The target is a bacterial YbaK/aminoacyl-tRNA synthetase-associated domain-containing protein. Its binding site is mostly loop, with exposed backbone, a phenylalanine, two arginines and a glutamine, next to a patch of helix and strand.

Target sequence: MKTLVMETESKKPILVLMHGDCEVSTRQLARLMGVKHITPCEVEVAQKHTGYQVGGISPFGTRRQMPVYAESSLFQLSRIYINGGKRGFLVEIDPNNLREVLNVTEVEVALQASP

The starting design is a 63-residue minibinder: MTEAEKERKRTVIGLFKLIIKNYEDILRDDPMVSEENAALDRKTIRQSKRKVKELQAILEANA

In silico complex, binder last:
């Protein structure tokens, strides 16, 4: 699982939780949110919002609290690996524990990565 | 309660404790936190502490 920092056209930051091998449909996500467009944050912006470094971003205890959108198919898995706040530091959890710790909005925005 | 269920609850407790620690550090050390964000962080700390107590009580009851 990967944690992505994205922003709306008005620069409001959000977190998106996605399968490591999938991309986010930014058009679908923007439609679901009722905003004009969603784009990835630049590296420096993502690090400022989260307090983590890119490649080690955890959704837990981010410096700025942001809305969290989670791909709903993540919850079909029995176990997921989430970054604990450093590159290479992964925590294994049951996806239902993710719901217990974070207030997530579940969305269907996964795109299969192109070969 | 199975051992696997107990271990998952210990993991969740650890995550809440991490969240509590991070926001307590921010409130203590970061002068740039707005009052709105500070209030949100304090609420998150309060709620997370309550969850830790609830989960710890469940684990004790099933020890």
């Amino acid at each position: 699982m990967k944690t992505l920092v994205m922003e709306t056209e008005s620069k409001k930051p959000i977190l998106v939780l996605m399968h490591g091998d999938c991309e986010v449909s930014t058009r679908q996500l923007a439609r679901l949110m009722g905003v004009k467009h969603i784009t990835p944050c630049e590296v420096e912006v993502a690090q400022k919002h989260t307090g983590y470094q890119v490649g080690g971003i955890s959704p837990f205890g981010t410096r700025r609290q942001m809305p969290v959108y989670a791909e709903s198919s993540l919850f079909q898995l029995s176990r997921i690996y989430i970054n604990g706040g450093k590159r290479g530091f992964l925590v294994e959890i049951d996806p239902n524990n993710l719901r217990e710790v974070l207030n997530v909005t579940e969305v269907e925005v996964a795109l299969q990565a192109s070969p | 309660m199975t051992e696997a269920e107990k271990e998952r609850k210990r993991t969740v407790i650890g995550l809440f404790k991490l969240i509590i620690k991070n926001y307590e550090d921010i409130l203590r050390d970061d002068p740039m936190v707005s009052e709105e964000n500070a209030a949100l962080d304090r609420k998150t700390i309060r709620q997370s502490k309550r969850k830790v107590k609830e989960l710890q009580a469940i684990l004790e009851a099933n020890a």

All structures and binding effects described here are computed, and none has been measured.

At the start, the binder's first helix lays Leu15, Phe16 and Ile19 against the target's hydrophobic Phe60 and Val101. Asp30 in the following loop forms a salt bridge with target Arg63, and Leu40, Asp41 and Thr44 on the second helix gather around target Gln65. Below, residues numbered up to 44 are the binder's, and those from 52 upward are the target's. Each step mutates the current lead, meaning the best design so far.

Step 1 pairs T11H with T44I, and according to the structural model, binding decreases. Thr11 on the first helix only grazes target Val91, Glu92 and Ile93, while Thr44 hydrogen-bonds to Gln65. Isoleucine has no hydroxyl to keep that bond, which may be the cost, but the variant cannot be placed reliably and either mutation could be responsible.

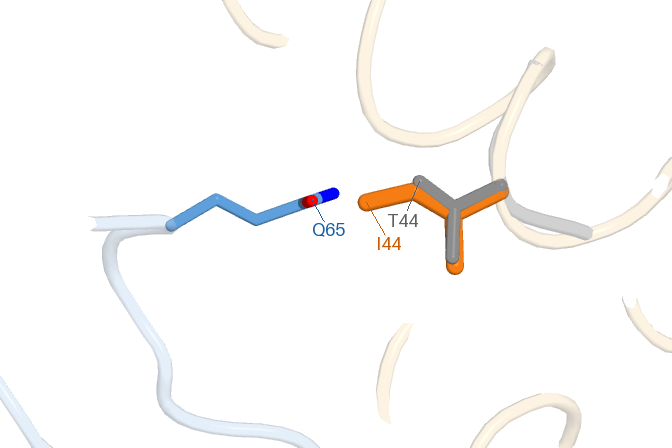
T44I overlaid on the earlier design's pose, with the old side chain in gray, the new one in orange and target Gln65 in blue. Dashes in these pictures mark polar contacts in a single prediction; the text follows the consensus of the predictions, so the two can differ.

Step 2 puts N22W and I26Y on the first helix, and predicted affinity falls relative to the current lead. Asn22 hydrogen-bonds to target Tyr52 and the Gly61 backbone, whereas tryptophan simply rests against Gly61. Tyr26 leans on Arg63 as isoleucine did. The added bulk apparently fails to make up for the lost polar contacts.

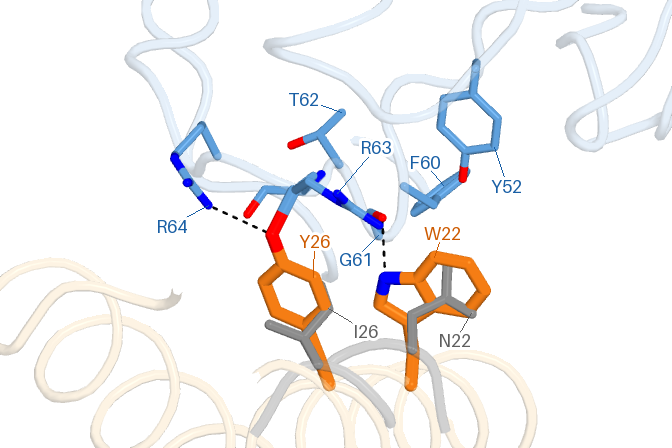
N22W and I26Y beside target Tyr52 and the loop from Phe60 to Arg64.

In step 3, the binder bearing L18S and L40S is predicted to underperform the current lead by a wide margin. Leu18 on the first helix brushes target Phe60 and Gly84, and Leu40 lies against Gln65. With the serines, no dependable bound arrangement emerges. Serine offers less nonpolar surface and favors helices less than leucine, so both interface and fold may suffer.

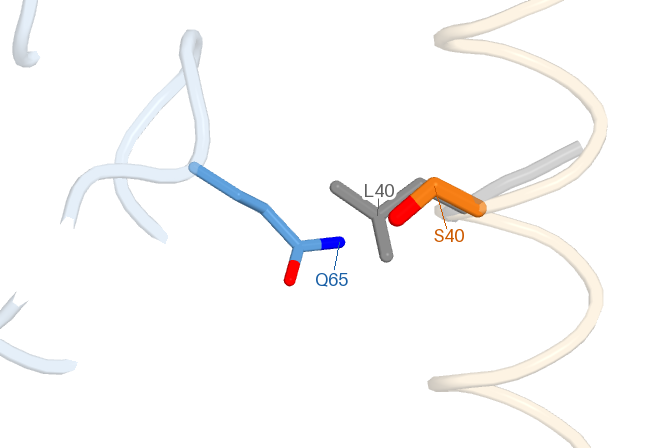
L40S overlaid on the earlier design's pose, next to target Gln65.

Introducing I26E and D41E in step 4 is expected to lower binding sharply. Ile26 packs against target Arg63, and Asp41 hydrogen-bonds to Gln65. A glutamate near an arginine sounds attractive, but it replaces a hydrophobic contact, while the longer acid at 41 may overshoot its partner. These remain guesses, since the variant's placement is uncertain.

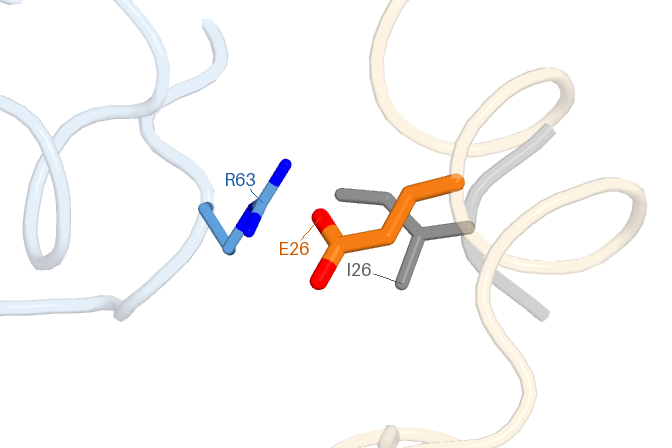
I26E next to target Arg63.

Step 5 combines T11S, I19R and M32E, which according to the model increase binding. Ser11 hydrogen-bonds to target Asn97, Arg19 keeps isoleucine's contact with Phe60, and Glu32 in the loop settles against Arg63, where methionine had no steady partner. Opposite charges plausibly help there, although no salt bridge appears. Binder Leu15 and Leu18 gain packing, while Arg8 leaves Asp94 and Tyr23 leaves Thr62. No single mutation can take the credit, and all three go forward.

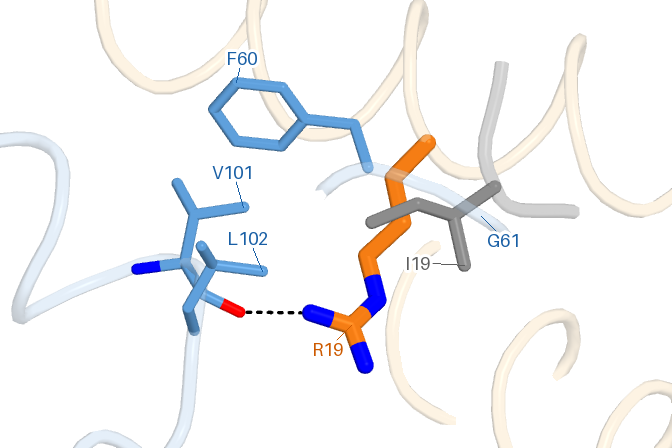
I19R among target Phe60, Gly61, Val101 and Leu102.

Step 6 places N37Q on the second helix, and computed affinity drops below that of the current lead. Both amides only skim target Arg63, Arg64 and Gln65, but the backbone of binder Leu40 loses a hydrogen bond to Gln65. The extra methylene may nudge the helix out of position.

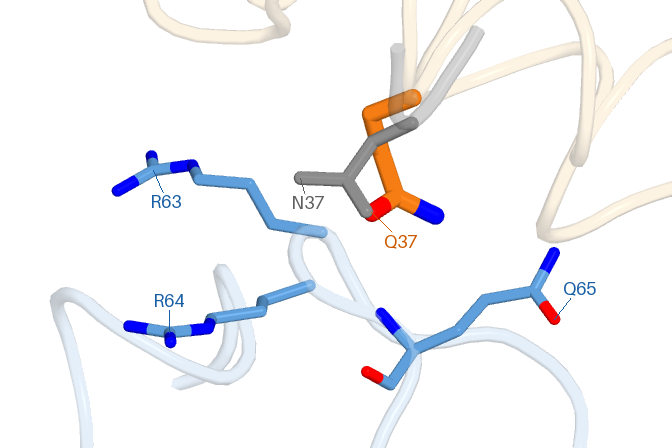
N37Q alongside target Arg63, Arg64 and Gln65.

In step 7, the binder bearing V12I is predicted to perform like the current lead. Either side chain at this first-helix position sits against target Asn97 and Glu100, so the added carbon finds no new partner. Valine stays.

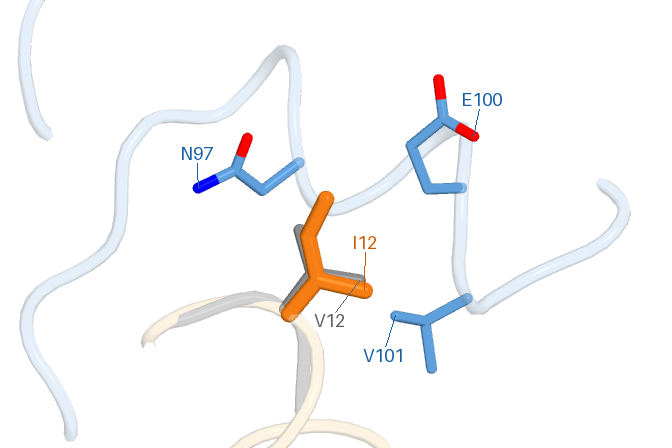
V12I with target Asn97, Glu100 and Val101.

Introducing N22L in step 8 is expected to raise binding. In the current lead, Asn22 hydrogen-bonds to the backbone of target Phe60 and Gly84. Leucine instead packs against Phe60, Gly61 and Gly84, probably helped by the close approach that glycines allow. Binder Leu18 also reaches Gly84 and Arg19 bonds to the Phe60 backbone, though Ser11 loses its bond to Asn97. N22L is kept.

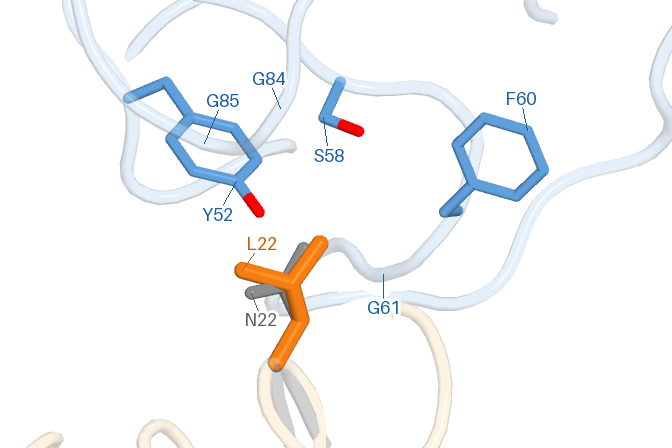
N22L among target Tyr52, Ser58, Phe60, Gly61, Gly84 and Gly85.

Step 9 is L40M, which according to the model leaves binding essentially unaffected. Residue 40 hydrogen-bonds to target Gln65 through its backbone, something methionine can do just as well. The current lead retains leucine.

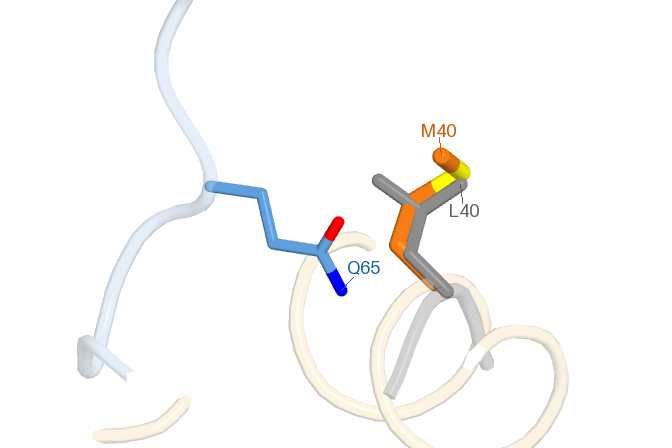
L40M next to target Gln65.

Step 10 brings V12I together with D41H, and predicted affinity rises far above that of the current lead. Ile12 has the same partners as valine. Asp41 bonded only to target Gln65, whereas His41 keeps that bond, packs against Gln65 and hydrogen-bonds to the backbone of Thr62 and Arg63. Binder Asn37 and Leu40 also gain contacts with Gln65.

Since V12I alone made little difference, histidine is the likely source of the gain. Its ring can both donate and accept hydrogen bonds and offers a flat face for packing, while aspartate's carboxylate normally only accepts. Both mutations go forward.

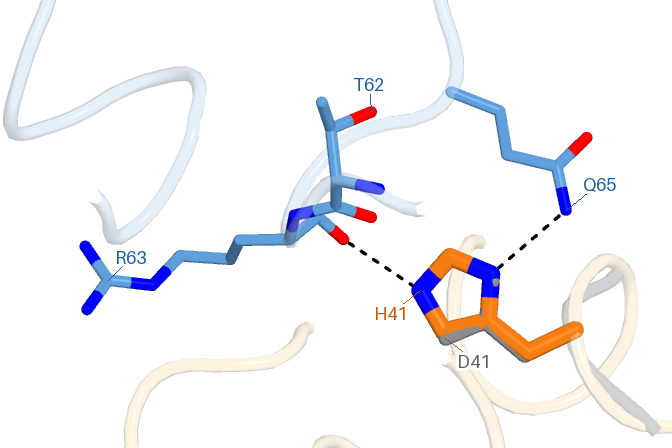
D41H with target Thr62, Arg63 and Gln65.

In step 11, the binder bearing the reversions I12V, R19I and L22N is predicted to perform about as well as the current lead. Val12 still meets target Asn97 and Glu100. Ile19 gives up arginine's backbone bond and Leu102 contact but packs against Phe60 and Val101, and Asn22 recovers its bonds to the Phe60 and Gly84 backbone. The changes may offset each other, or leucine's earlier advantage may matter less once His41 is present. The reversions are not adopted.

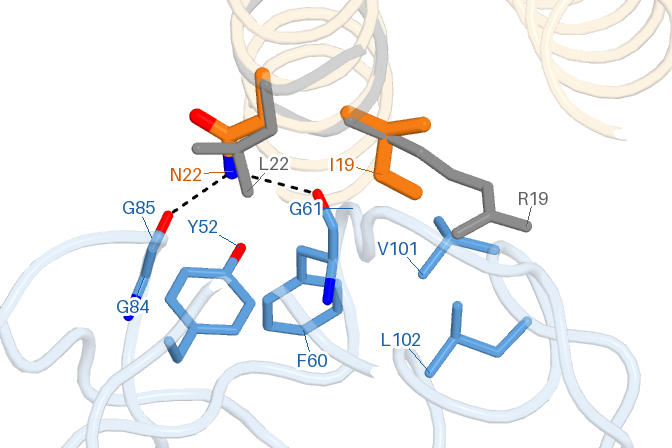
L22N and R19I near target Tyr52, Phe60, Gly61, Gly84, Val101 and Leu102.

Introducing R8N in step 12 is expected to leave binding about where it is. Arg8, early in the first helix, hardly reaches target Asn97, while asparagine hydrogen-bonds to it. A bond at the rim may be worth little more than the bonds to water it replaces. Arg8 stays.

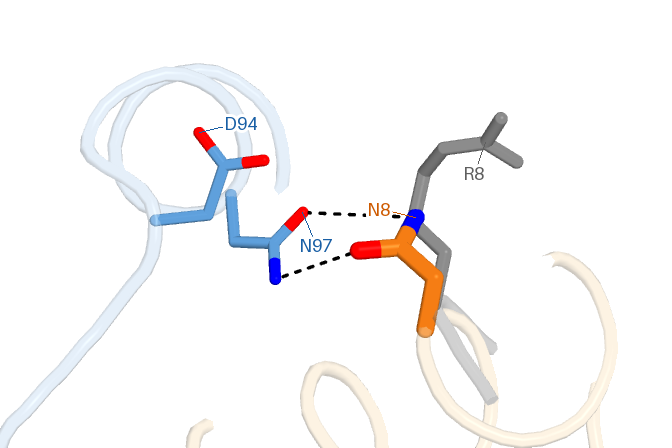
R8N near target Asp94 and Asn97.

Step 13 is Y23D, and according to the model it decreases binding. The tyrosine on the first helix spans target Gly61 and Gln65, while aspartate only hydrogen-bonds to the Gly61 backbone. Its neighbors shift too: Arg19 moves its backbone bond from Phe60 to Val101, Leu15 loses Phe60 and Leu18 loses Gly84. The ring seems to help seat the whole helix.

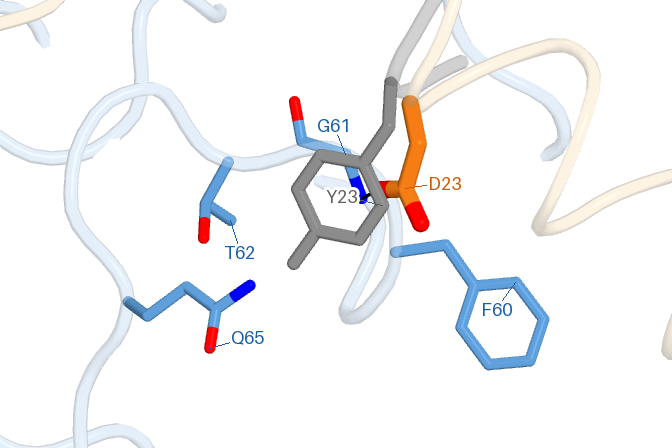
Y23D with target Phe60, Gly61, Thr62 and Gln65.

Step 14 makes D30N and L40Y, and modelled affinity declines relative to the current lead. Asn30 still touches target Arg63, but a neutral hydrogen bond replaces the salt bridge. Tyr40 packs against Gln65 without the backbone bond that Leu40 made, and binder Tyr23, Glu32 and His41 lose contacts with the same target loop. The missing charge, the bulkier ring or both could be to blame.

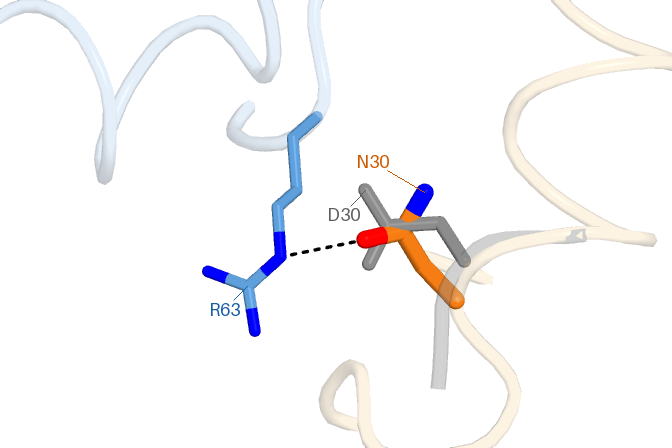
D30N next to target Arg63.

In step 15, the binder bearing L18P is predicted to fall far short of the current lead. Leu18 rests against target Phe60 and Gly84, while proline makes no lasting contact, and binder Ile26 comes away from Arg63. Proline lacks the backbone NH that a helix needs, so it probably distorts the first helix as well as removing packing.

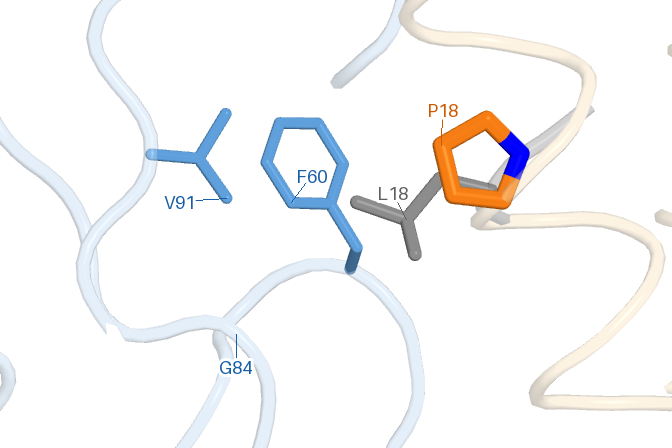
L18P near target Phe60, Gly84 and Val91.

Introducing I26S, E32Y and V33T in step 16 is expected to lower binding. Ile26 packs against target Thr62 and Arg63, whereas serine only grazes Gly61 and Arg63. In the binder's loop, Tyr32 keeps the Arg63 contact without the negative charge, and residue 33 stays marginal. The first helix's contacts shift much as with Y23D. Lost bulk at 26 and lost charge at 32 are both plausible causes.

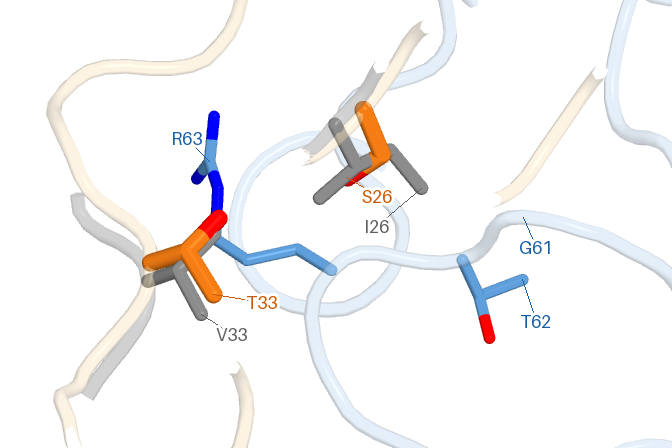
I26S and V33T beside target Gly61, Thr62 and Arg63.

Step 17 pairs L22A with D30H, and the model predicts weaker binding. Alanine is too short to reproduce leucine's packing against target Phe60 and Gly61, and His30 touches Arg63 without a salt bridge. Binder Leu18, Glu32 and Asn37 also lose contacts. Each mutation removes something that looks useful, so their effects cannot be separated.

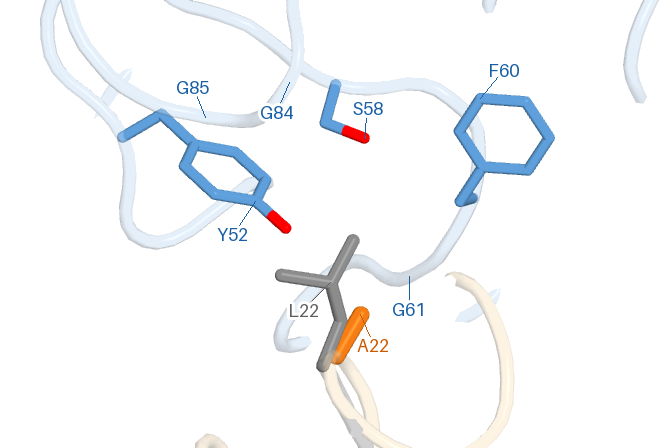
L22A among target Tyr52, Ser58, Phe60, Gly61, Gly84 and Gly85.

Step 18 combines L22M, I26T and H41W, and predicted affinity falls far below that of the current lead. Met22 keeps target Phe60 and trades Gly61 for Gly84, while Thr26 leaves Thr62 and Arg63 to bond to the Gly61 backbone. Trp41 retains histidine's backbone bonds and packs against Arg64 and Gln65, but loses the hydrogen bond to Gln65. Binder Leu15, Leu18 and Arg19 again lose contacts with Phe60 or Gly84 as others form. The contacts alone do not explain so large a drop.

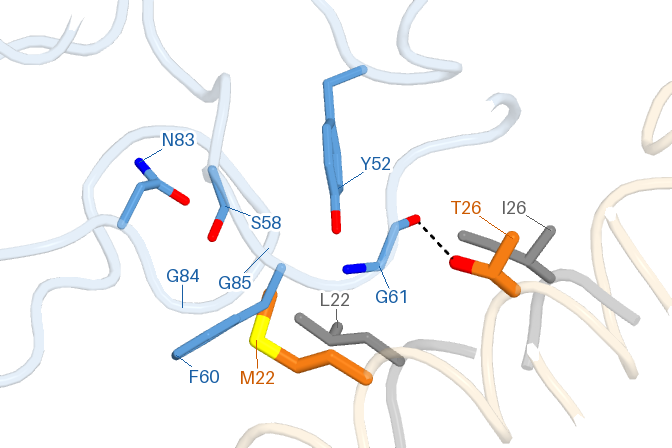
L22M and I26T near target Tyr52, Phe60, Gly61 and the stretch from Asn83 to Gly85.

The best design overall is the one from step 10, carrying T11S, V12I, I19R, N22L, M32E and D41H. It is predicted to bind far better than the start, and its interface is modelled with confidence.

Final sequence: MTEAEKERKRSIIGLFKLRIKLYEDILRDDPEVSEENAALHRKTIRQSKRKVKELQAILEANA

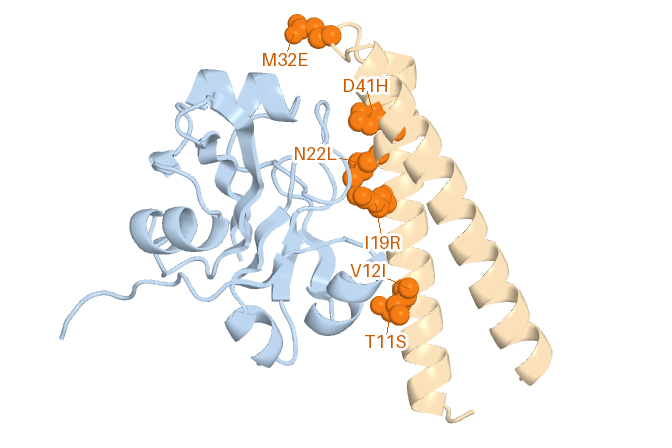
The final complex, with the target in pale blue, the binder in pale orange and the side chains that differ from the start as orange spheres.

What the predictions favor is a close fit along the target loop from Phe60 to Gln65. The strongest case is for histidine at binder position 41, where it bonds to both the loop backbone and Gln65. Around it, they support asparagine over glutamine at 37 and accept leucine or methionine at 40, with Thr44 adding a bond to Gln65. Target Arg63 appears best served by hydrophobic Ile26 together with acidic Asp30 and Glu32, although those positions only changed alongside others.

On the first helix, the favored face is largely nonpolar: Leu15, Phe16 and Leu18 cover the region around target Phe60 and Val101, and aromatic Tyr23 lies across Gly61 and Gln65. Leucine at 22 helps in one background, though Asn22 with Ile19 and Val12 does about as well once His41 is present. Positions 8 and 12 tolerate the substitutions tried. The predictions argue against proline in this helix, against exchanging its packing residues for small or charged ones, and, more tentatively, against removing the acids near Arg63 or putting large aromatics at 40 and 41.